The starting design was an antibody Fv directed at 3'-phosphatase, 5'-polynucleotide kinase, or the portion of it given here.

Target: MSAENSGGLVNYYLVEVKHPQREEQPPYQAECEDIIEALELNFDEANIFKEIWRTARARQGTKKEGNTVLRAAQKIAHYASRILKRAQRNA

Starting design: VH: EVTLKESGPALVKPTQTLTLTCTFSGFSLSTSLIGVGWIRQPPGKALEWLANINSNEPNLYNPSLKNRLTISKDTSKNQVVLTMTNMDPVDTATYYCARFYLDEYDVWGQGTMVTVSS VL: DIQMTQSPSSLSASVGDRVTITCLASEDIYDLLAWYQQKPGKAPKLLIYAADDLESGVPSRFSGSGSGTDYTLTISSLQPEDFATYYCQQNDNMPATFGGGTKVEIK

Predicted starting complex, target first:
């Protein structure tokens, strides 16, 4: 098993769930991509979710190089505006 | 396994209308998350997006070609059809259909070469 | 339309070399960029989406980076099967537009 993915991501997309809601569920590692797939998020939703995930992990001390709070907010707002435009077009 | 295959004429005369059919298997157009798009590539040149179709959303067309393109689907046959009017020699290209999922073209057909000449 | 300028247009490299290909967008595309590999006579194959996310089944020697208008595809150790033409594509704004391609040839 490679210690790091040369595609750029290790801890940014992982989080330990230390206290799962279900008592019989032991602590586990959650992967961002697994949740995106399970919820069948669309492109804009998935990109918002990844930005939120990365930003939260950065506050916990796992920071991706080049990620700033301002830049993450700009990207989230942009993806949200794409969702809004699509909803308006289909209304 | 997901597959797509393009079919249509190899030779078209200028001003004629081109009709291409994409026959696919291994998925259906049952949600707006999954669709089929058409992309073309002139010999030795870059790829150019033409149109997208998916379930329950308006079809999307390349604005520079919008007046010439029509995309439609026949879900009972697992087919998508592209029609392009007023063909010109500059439209000579390989035409691909591809599945898109999460706005990515993740599975492509083999492509069909269409030559436009007199 | 968002213009995608890809460089170099071609390069020659040896097996084992580190290869870097760049793609410049005419405006901010907010990491909404994909990379494709195309071998002669074959359809393109998706390598990377969202600027830096590796498609399933793609070898880890491929990586994407960049933000804003400047994006890079890197092949860390070129293999014989990597000699191909590579294209970037922006997915931010319709029409989806492709770069002009970079042909990677054996030296």
């Amino acid at each position: 098993m490679s210690a790091e993915n040369s595609g750029g991501l290790v801890n940014y997309y992982l989080v330990e769930v230390k206290h799962p809601q279900r008592e019989e569920q032991p602590p586990y590692q959650a992967e961002c991509e697994d949740i995106i797939e399970a919820l069948e998020l669309n492109f804009d939703e998935a990109n918002i979710f990844k930005e939120i995930w990365r930003t939260a992990r950065a506050r916990q001390g796992t920071k991706k190089e080049g990620n700033t709070v301002l830049r993450a907010a700009q990207k989230i707002a942009h993806y949200a505006s794409r969702i809004l435009k699509r909803a308006q077009r289909n209304a | 396994e997901v597959t797509l295959k393009e079919s249509g004429p190899a030779l078209v005369k200028p001003t004629q209308t081109l009709t291409l059919t994409c026959t696919f298997s291994g998925f259906s157009l049952s949600t707006s998350l999954i669709g089929v798009g058409w992309i073309r590539q002139p010999p030795g040149k870059a790829l150019e997006w033409l149109a997208n179709i998916n379930s329950n959303e308006p079809n999307l067309y390349n604005p520079s070609l919008k007046n010439r393109l029509t995309i439609s689907k026949d879900t009972s046959k697992n087919q998508v059809v592209l029609t392009m009017t007023n063909m010109d020699p500059v439209d000579t290209a390989t035409y691909y259909c591809a599945r898109f999922y999460l706005d990515e073209y993740d599975v492509w057909g083999q492509g069909t070469m269409v030559t436009v000449s007199s | 339309d968002i213009q995608m300028t890809q460089s170099p247009s071609s390069l020659s490299a040896s097996v084992g070399d580190r290869v870097t290909i760049t793609c410049l967008a005419s405006e901010d595309i907010y990491d909404l960029l994909a990379w494709y590999q195309q071998k002669p006579g074959k359809a393109p194959k998706l390598l990377i989406y969202a600027a830096d996310d590796l498609e399933s089944g793609v070898p880890s020697r491929f990586s994407g980076s960049g933000s804003g208008t400047d994006y890079t595809l890197t092949i860390s150790s070129l293999q014989p099967e990597d000699f191909a033409t590579y294209y970037c594509q922006q997915n931010d704004n319709m029409p989806a537009t492709f770069g002009g391609g970079t042909k990677v040839e054996i030296k």

Numbering runs sequentially along each chain. Antibody residues are marked VH or VL, and unmarked residues belong to the target. All structures and binding effects were computed, not measured.

The Fv sat on a largely helical surface, mostly through its light chain. VL Asp28, VL Asp31, VL Asp52 and VL Asp92 formed salt bridges with Arg71, Lys75, Arg54 and Arg82, respectively. VL Tyr30 lay against Lys75 and His78, and VL Leu32 against Phe43 and Tyr79. VH Leu33 met Asn42, and VH Asp103 met Phe43.

The first variant was VH Pro58Met + VL Tyr30Gln. The proline had no stable contact, while the CDR-L1 tyrosine rested on Lys75 and His78 and made a backbone hydrogen bond to Tyr79. The predicted outcome for engagement of the target was a large loss. No reliable pose emerged, and the effects of the paired edits could not be separated.

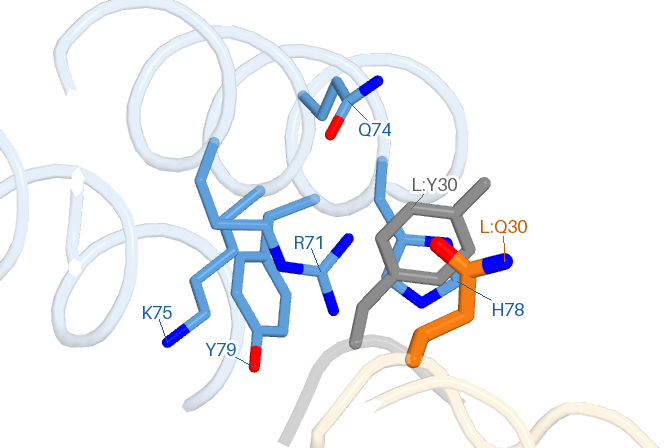
VL Tyr30Gln is shown near Lys75, His78 and Tyr79, with the old side chain gray, the new one orange and target residues blue. These views use one predicted model apiece and draw its polar contacts as dashes; the description keeps to bonds found in a majority of the models.

VL Tyr30Thr + VL Leu54Phe changed the same tyrosine along with a CDR-L2 leucine that grazed Asn5. The predicted effect was much weaker binding. The complex could not be modelled with confidence, but a short threonine would probably cover less of Lys75 and His78 than a ring did.

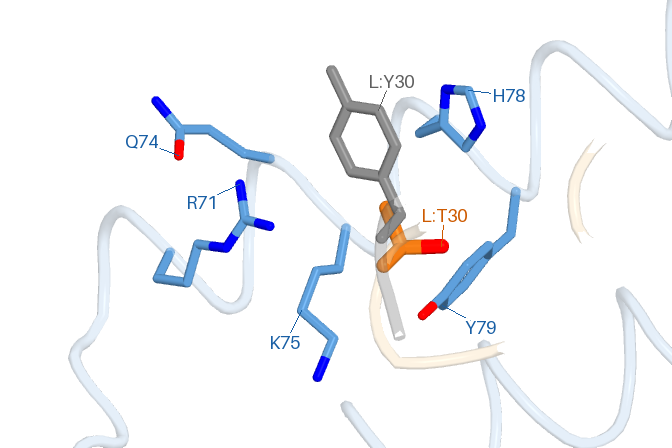
VL Tyr30Thr is overlaid on the parent's pose beside Lys75, His78 and Tyr79.

In VL Ala50Ile + VL Asp92Ser, the alanine had no steady partner, whereas the CDR-L3 aspartate bonded to His78 and Arg82. In terms of predicted binding, this was a step backward from the parent. The new contacts were uncertain, though neutral serine could not have kept the salt bridge to Arg82.

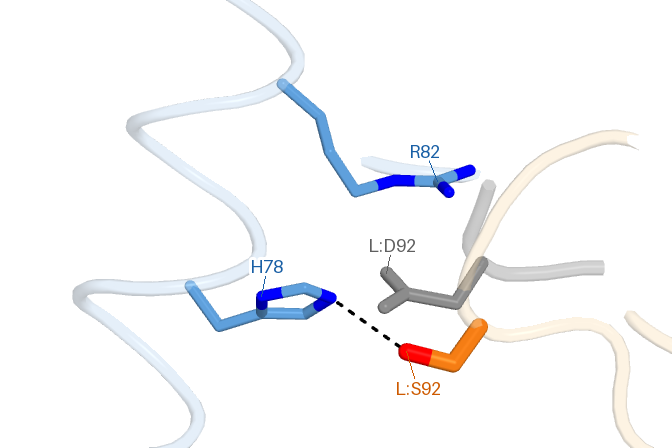
VL Asp92Ser is shown with His78 and Arg82.

VL Asp28Lys + VL Asp53Gly replaced the acid paired with Arg71 and another that brushed Leu9, Tyr13 and Arg54. The computed outcome was a large loss of engagement. There was no dependable pose, but removing acids and adding a lysine plausibly worked against this basic surface.

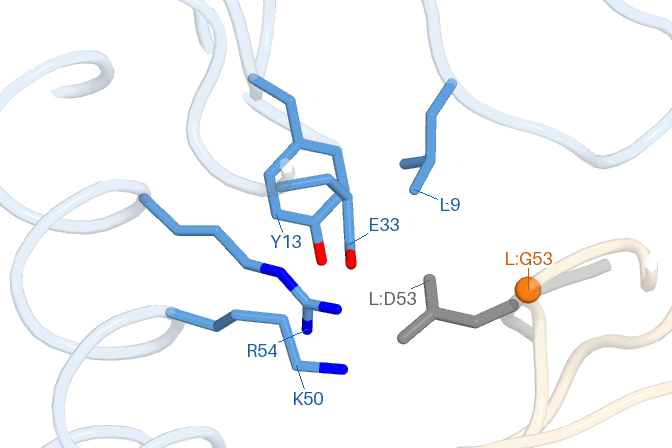
VL Asp53Gly is overlaid on the parent's pose near Leu9, Tyr13 and Arg54.

VL Leu32Asp + VL Asp92Phe altered the leucine on Phe43 and Tyr79 and the aspartate on His78 and Arg82. Binding was expected to weaken. The placement was unresolved, and either a charge beside aromatic rings or the missing Arg82 salt bridge could have been responsible.

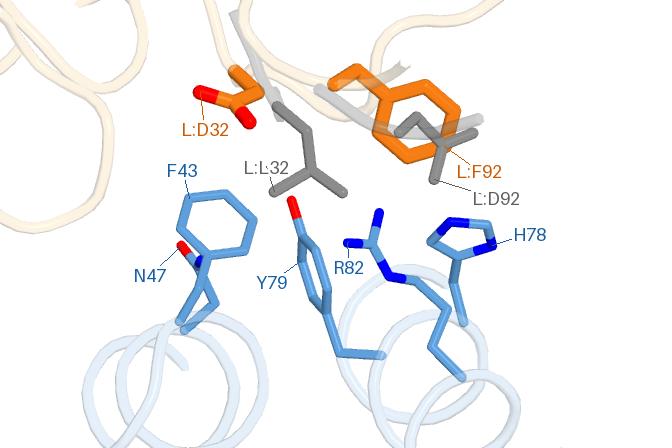
VL Leu32Asp + VL Asp92Phe is shown with Phe43, His78, Tyr79 and Arg82.

VL Tyr30Leu changed only the tyrosine lying on Lys75 and His78. In modelled binding, it was a long step back from the parent. Although no trustworthy pose resulted, this isolated edit suggested that hydrophobicity alone could not stand in for tyrosine.

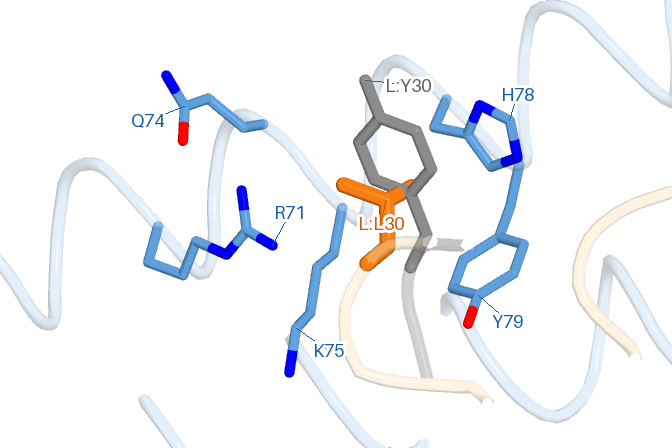
VL Tyr30Leu is shown beside Lys75, His78 and Tyr79.

VH Leu102Val + VL Asn91Trp edited CDR3 residues that each skimmed Phe43. The predicted outcome was essentially no change, so the parent was kept. The tryptophan packed against Phe43, and the valine lightly touched Phe43 and Ala46. Elsewhere, VH Thr31 reached Glu40, VH Phe100 met Phe43 and VH Asp103 paired with Lys50. These added contacts left the lack of a gain unexplained.

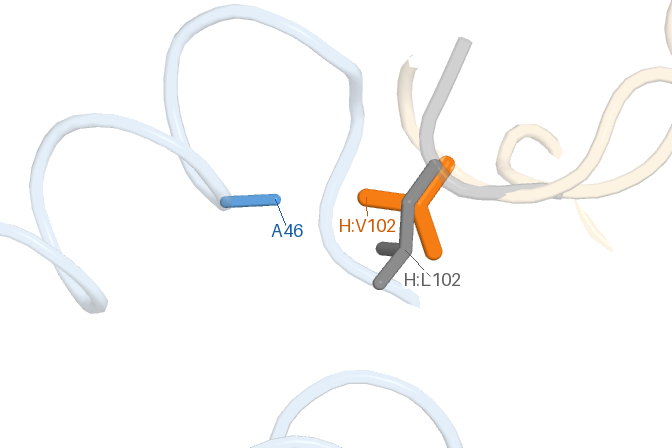
VH Leu102Val is shown near Ala46, with the parent laid onto the variant's pose.

VL Tyr30Lys again replaced the ring that covered Lys75 and His78. The expected effect was far weaker binding, and no credible pose was found. Repulsion from Lys75 may have contributed, but the losses in the variants carrying glutamine, threonine and leucine here pointed to a shared cause, probably the absence of the broad aromatic side chain.

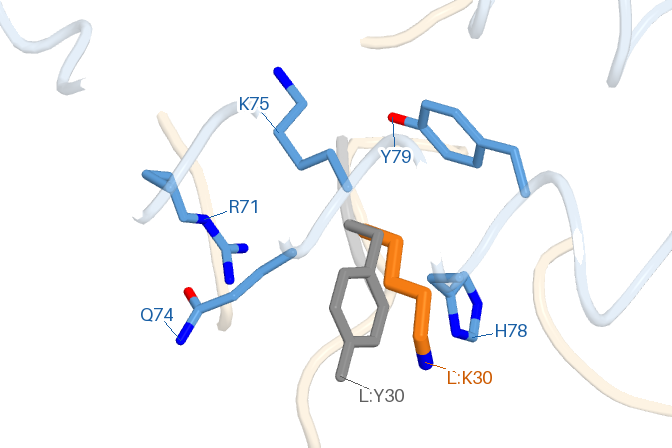
VL Tyr30Lys is overlaid on the parent's pose near Arg71, Lys75 and His78.

VL Asp31Glu + VL Leu54Val lengthened the acid paired with Lys75 and shortened the leucine that grazed Asn5. In predicted binding, this improved on the parent, and both edits were carried forward. The glutamate bridged to Arg71 as well as Lys75, the valine rested on Gly7, and VL Asp53 gained a salt bridge to Lys64. Extra reach may have suited the neighbouring basic residues, though neither edit was tested alone.

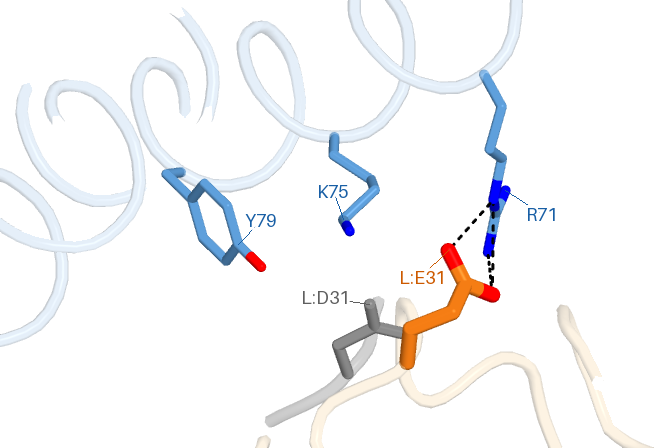
VL Asp31Glu is shown with Arg71, Lys75 and Tyr79.

VL Asp52Gln neutralized a CDR-L2 aspartate that, in the new parent, lay against Lys64 and formed a salt bridge with it. The computed outcome for engagement was a large loss. The variant could not be placed reliably, but the result suggested that a neutral amide was no substitute for the charge pair.

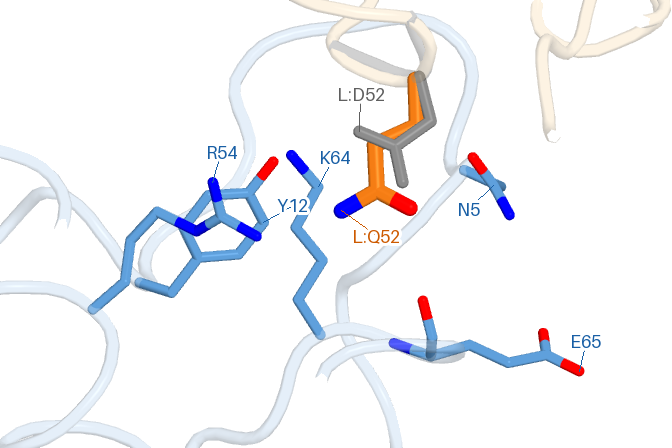
VL Asp52Gln is overlaid on the parent's pose near Tyr12, Arg54 and Lys64.

In VH Leu33Val + VH Glu104Arg, the CDR-H1 leucine had touched Ile36, Glu37, Leu41 and Asn42, while the CDR-H3 glutamate had no lasting contact. Binding was expected to strengthen, and this variant became the parent. Valine kept the leucine's partners, and arginine formed a salt bridge with Glu33 despite lying near Lys50. VH Thr31 and VH Ser32 engaged Glu40, and VH Phe100 took over from VH Leu102 and VH Asp103 on Phe43. Either the charge reversal or a closer fit of CDR-H1 could have helped.

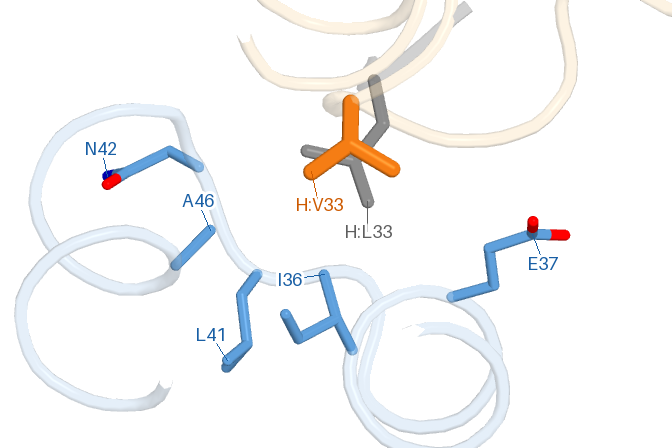
VH Leu33Val is shown among Ile36, Glu37, Leu41 and Asn42.

VH Tyr101Lys + VL Leu32Asn replaced a tyrosine that lay on Glu33 and Glu37, hydrogen-bonding to the latter, and the leucine on Phe43 and Tyr79. In modelled binding, the pair was a step up from the parent and was retained. The asparagine stayed against Phe43 and hydrogen-bonded to Tyr79, while the lysine only grazed Glu33. VH Leu102 shifted from Glu33 and Ile36 to Ala46, and VH Phe100 left Phe43. A neutral amide may have suited the Tyr79 hydroxyl, or the lysine its acidic surroundings.

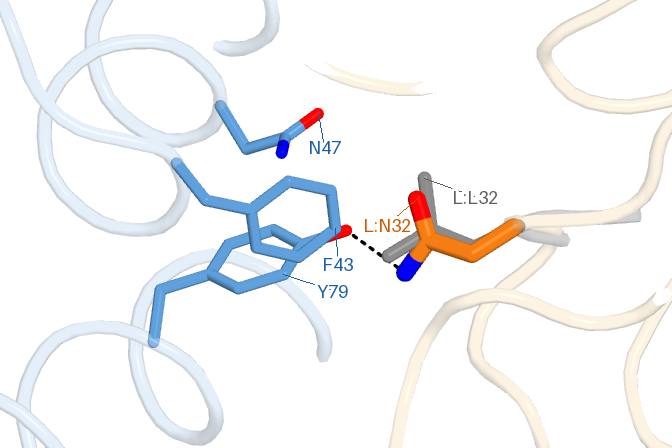
VL Leu32Asn is shown with Phe43, Asn47 and Tyr79.

VL Asp52Thr + VL Asp53Lys changed adjacent acids paired with Lys64, the second of which also hydrogen-bonded to Tyr12 and Tyr13. The predicted outcome was a loss of engagement. Threonine found no stable partner, and lysine kept only the packing against Tyr13. Packing elsewhere on Ala46, Lys75 and Gly7 also lapsed. The loop probably needed negative charge facing Lys64.

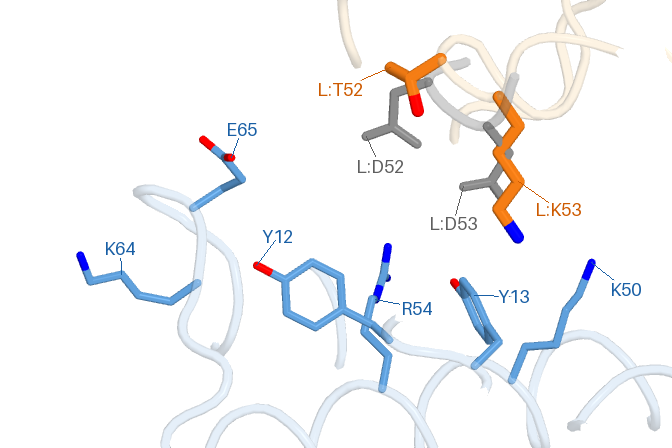
VL Asp52Thr + VL Asp53Lys is shown near Tyr12, Tyr13 and Lys64.

VL Glu31Gln + VL Glu55Thr removed the acid bridging Arg71 and Lys75 and another that skimmed Gly7 and Gly8. The computed effect was weaker binding. Glutamine made just a hydrogen bond to Lys75, and threonine brushed Gly7. Since glutamine matches glutamate in length, lost charge was a plausible cause, although the second edit may have shared the cost.

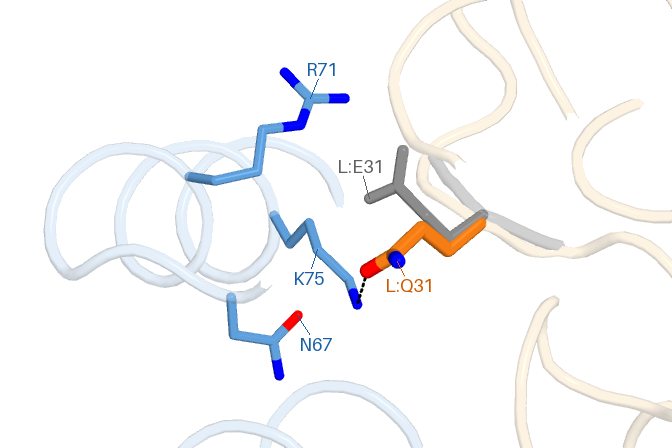
VL Glu31Gln is shown with Asn67, Arg71 and Lys75.

VL Asp53Glu lengthened the acid that contacted Tyr12, Tyr13 and Lys64. In terms of predicted binding, it was an improvement over the parent and was carried forward. The glutamate kept the Lys64 salt bridge and the Tyr12 hydrogen bond, and now leaned on Tyr12 instead of Tyr13. Its added methylene may have allowed better geometry. The contacts explained the gain only partly, since VL Glu31 and VL Asp52 lost some packing and VL Val58 lost a backbone hydrogen bond to Gly7.

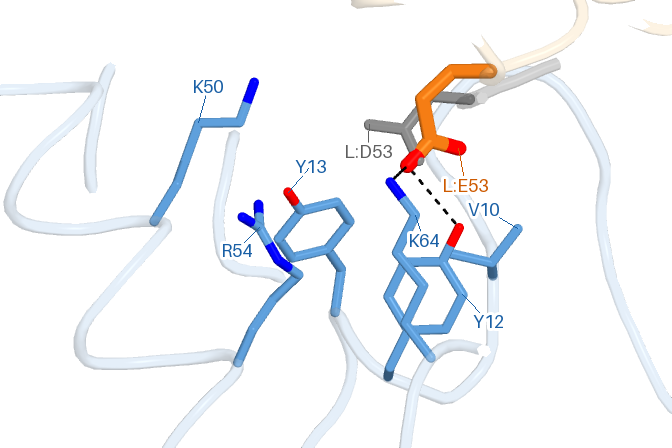
VL Asp53Glu is shown with Tyr12, Tyr13 and Lys64.

VH Ser32Trp replaced a CDR-H1 serine that hydrogen-bonded to the backbone of Glu40. Binding was expected to be about as strong as before, and the parent stayed. Tryptophan spread over Glu40, Leu41 and Asn42, while VH Asp103 came off Phe43. The new packing may simply have balanced what was given up.

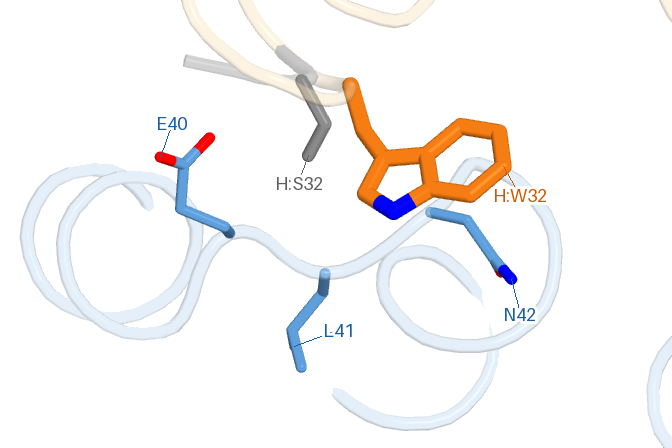
VH Ser32Trp is shown beside Glu40, Leu41 and Asn42.

The best design overall carried VH Leu33Val + Tyr101Lys + Glu104Arg and VL Asp31Glu + Leu32Asn + Asp53Glu + Leu54Val. It was predicted to bind far better than the starting design, and its interface was modelled with confidence.

Final design: VH: EVTLKESGPALVKPTQTLTLTCTFSGFSLSTSVIGVGWIRQPPGKALEWLANINSNEPNLYNPSLKNRLTISKDTSKNQVVLTMTNMDPVDTATYYCARFKLDRYDVWGQGTMVTVSS VL: DIQMTQSPSSLSASVGDRVTITCLASEDIYENLAWYQQKPGKAPKLLIYAADEVESGVPSRFSGSGSGTDYTLTISSLQPEDFATYYCQQNDNMPATFGGGTKVEIK

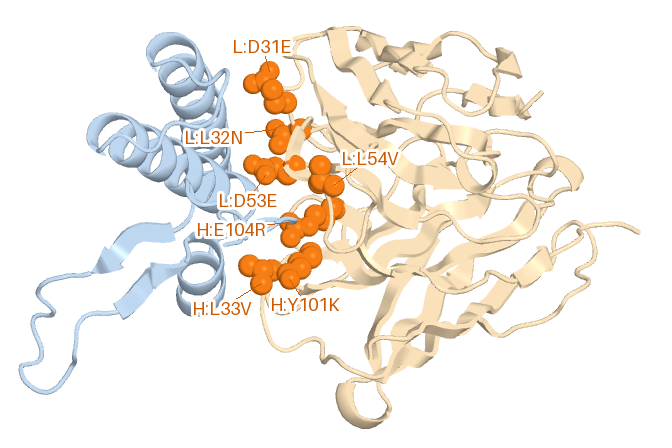
The final complex is shown with the target pale blue, the binder pale orange and side chains that differ from the start as orange spheres.

Above all, the predictions favored an acidic light chain facing the target's basic residues: VL Asp28 at Arg71, VL Glu31 at Arg71 and Lys75, VL Asp52 and VL Glu53 at Lys64, and VL Asp92 at Arg82. They also favored the aromatic VL Tyr30 over Lys75 and His78. On the evidence of paired edits, they preferred a neutral amide at VL 32 beside Phe43 and Tyr79, compact hydrophobic residues at VH 33 and VL 54, and basic residues in CDR-H3 near Glu33.

Added bulk at VH 32 or, in a paired edit, at VL 91 brought new packing but no predicted benefit. The changes to avoid were replacing VL Tyr30 with a non-aromatic residue and neutralizing or reversing the light chain's salt-bridging acids.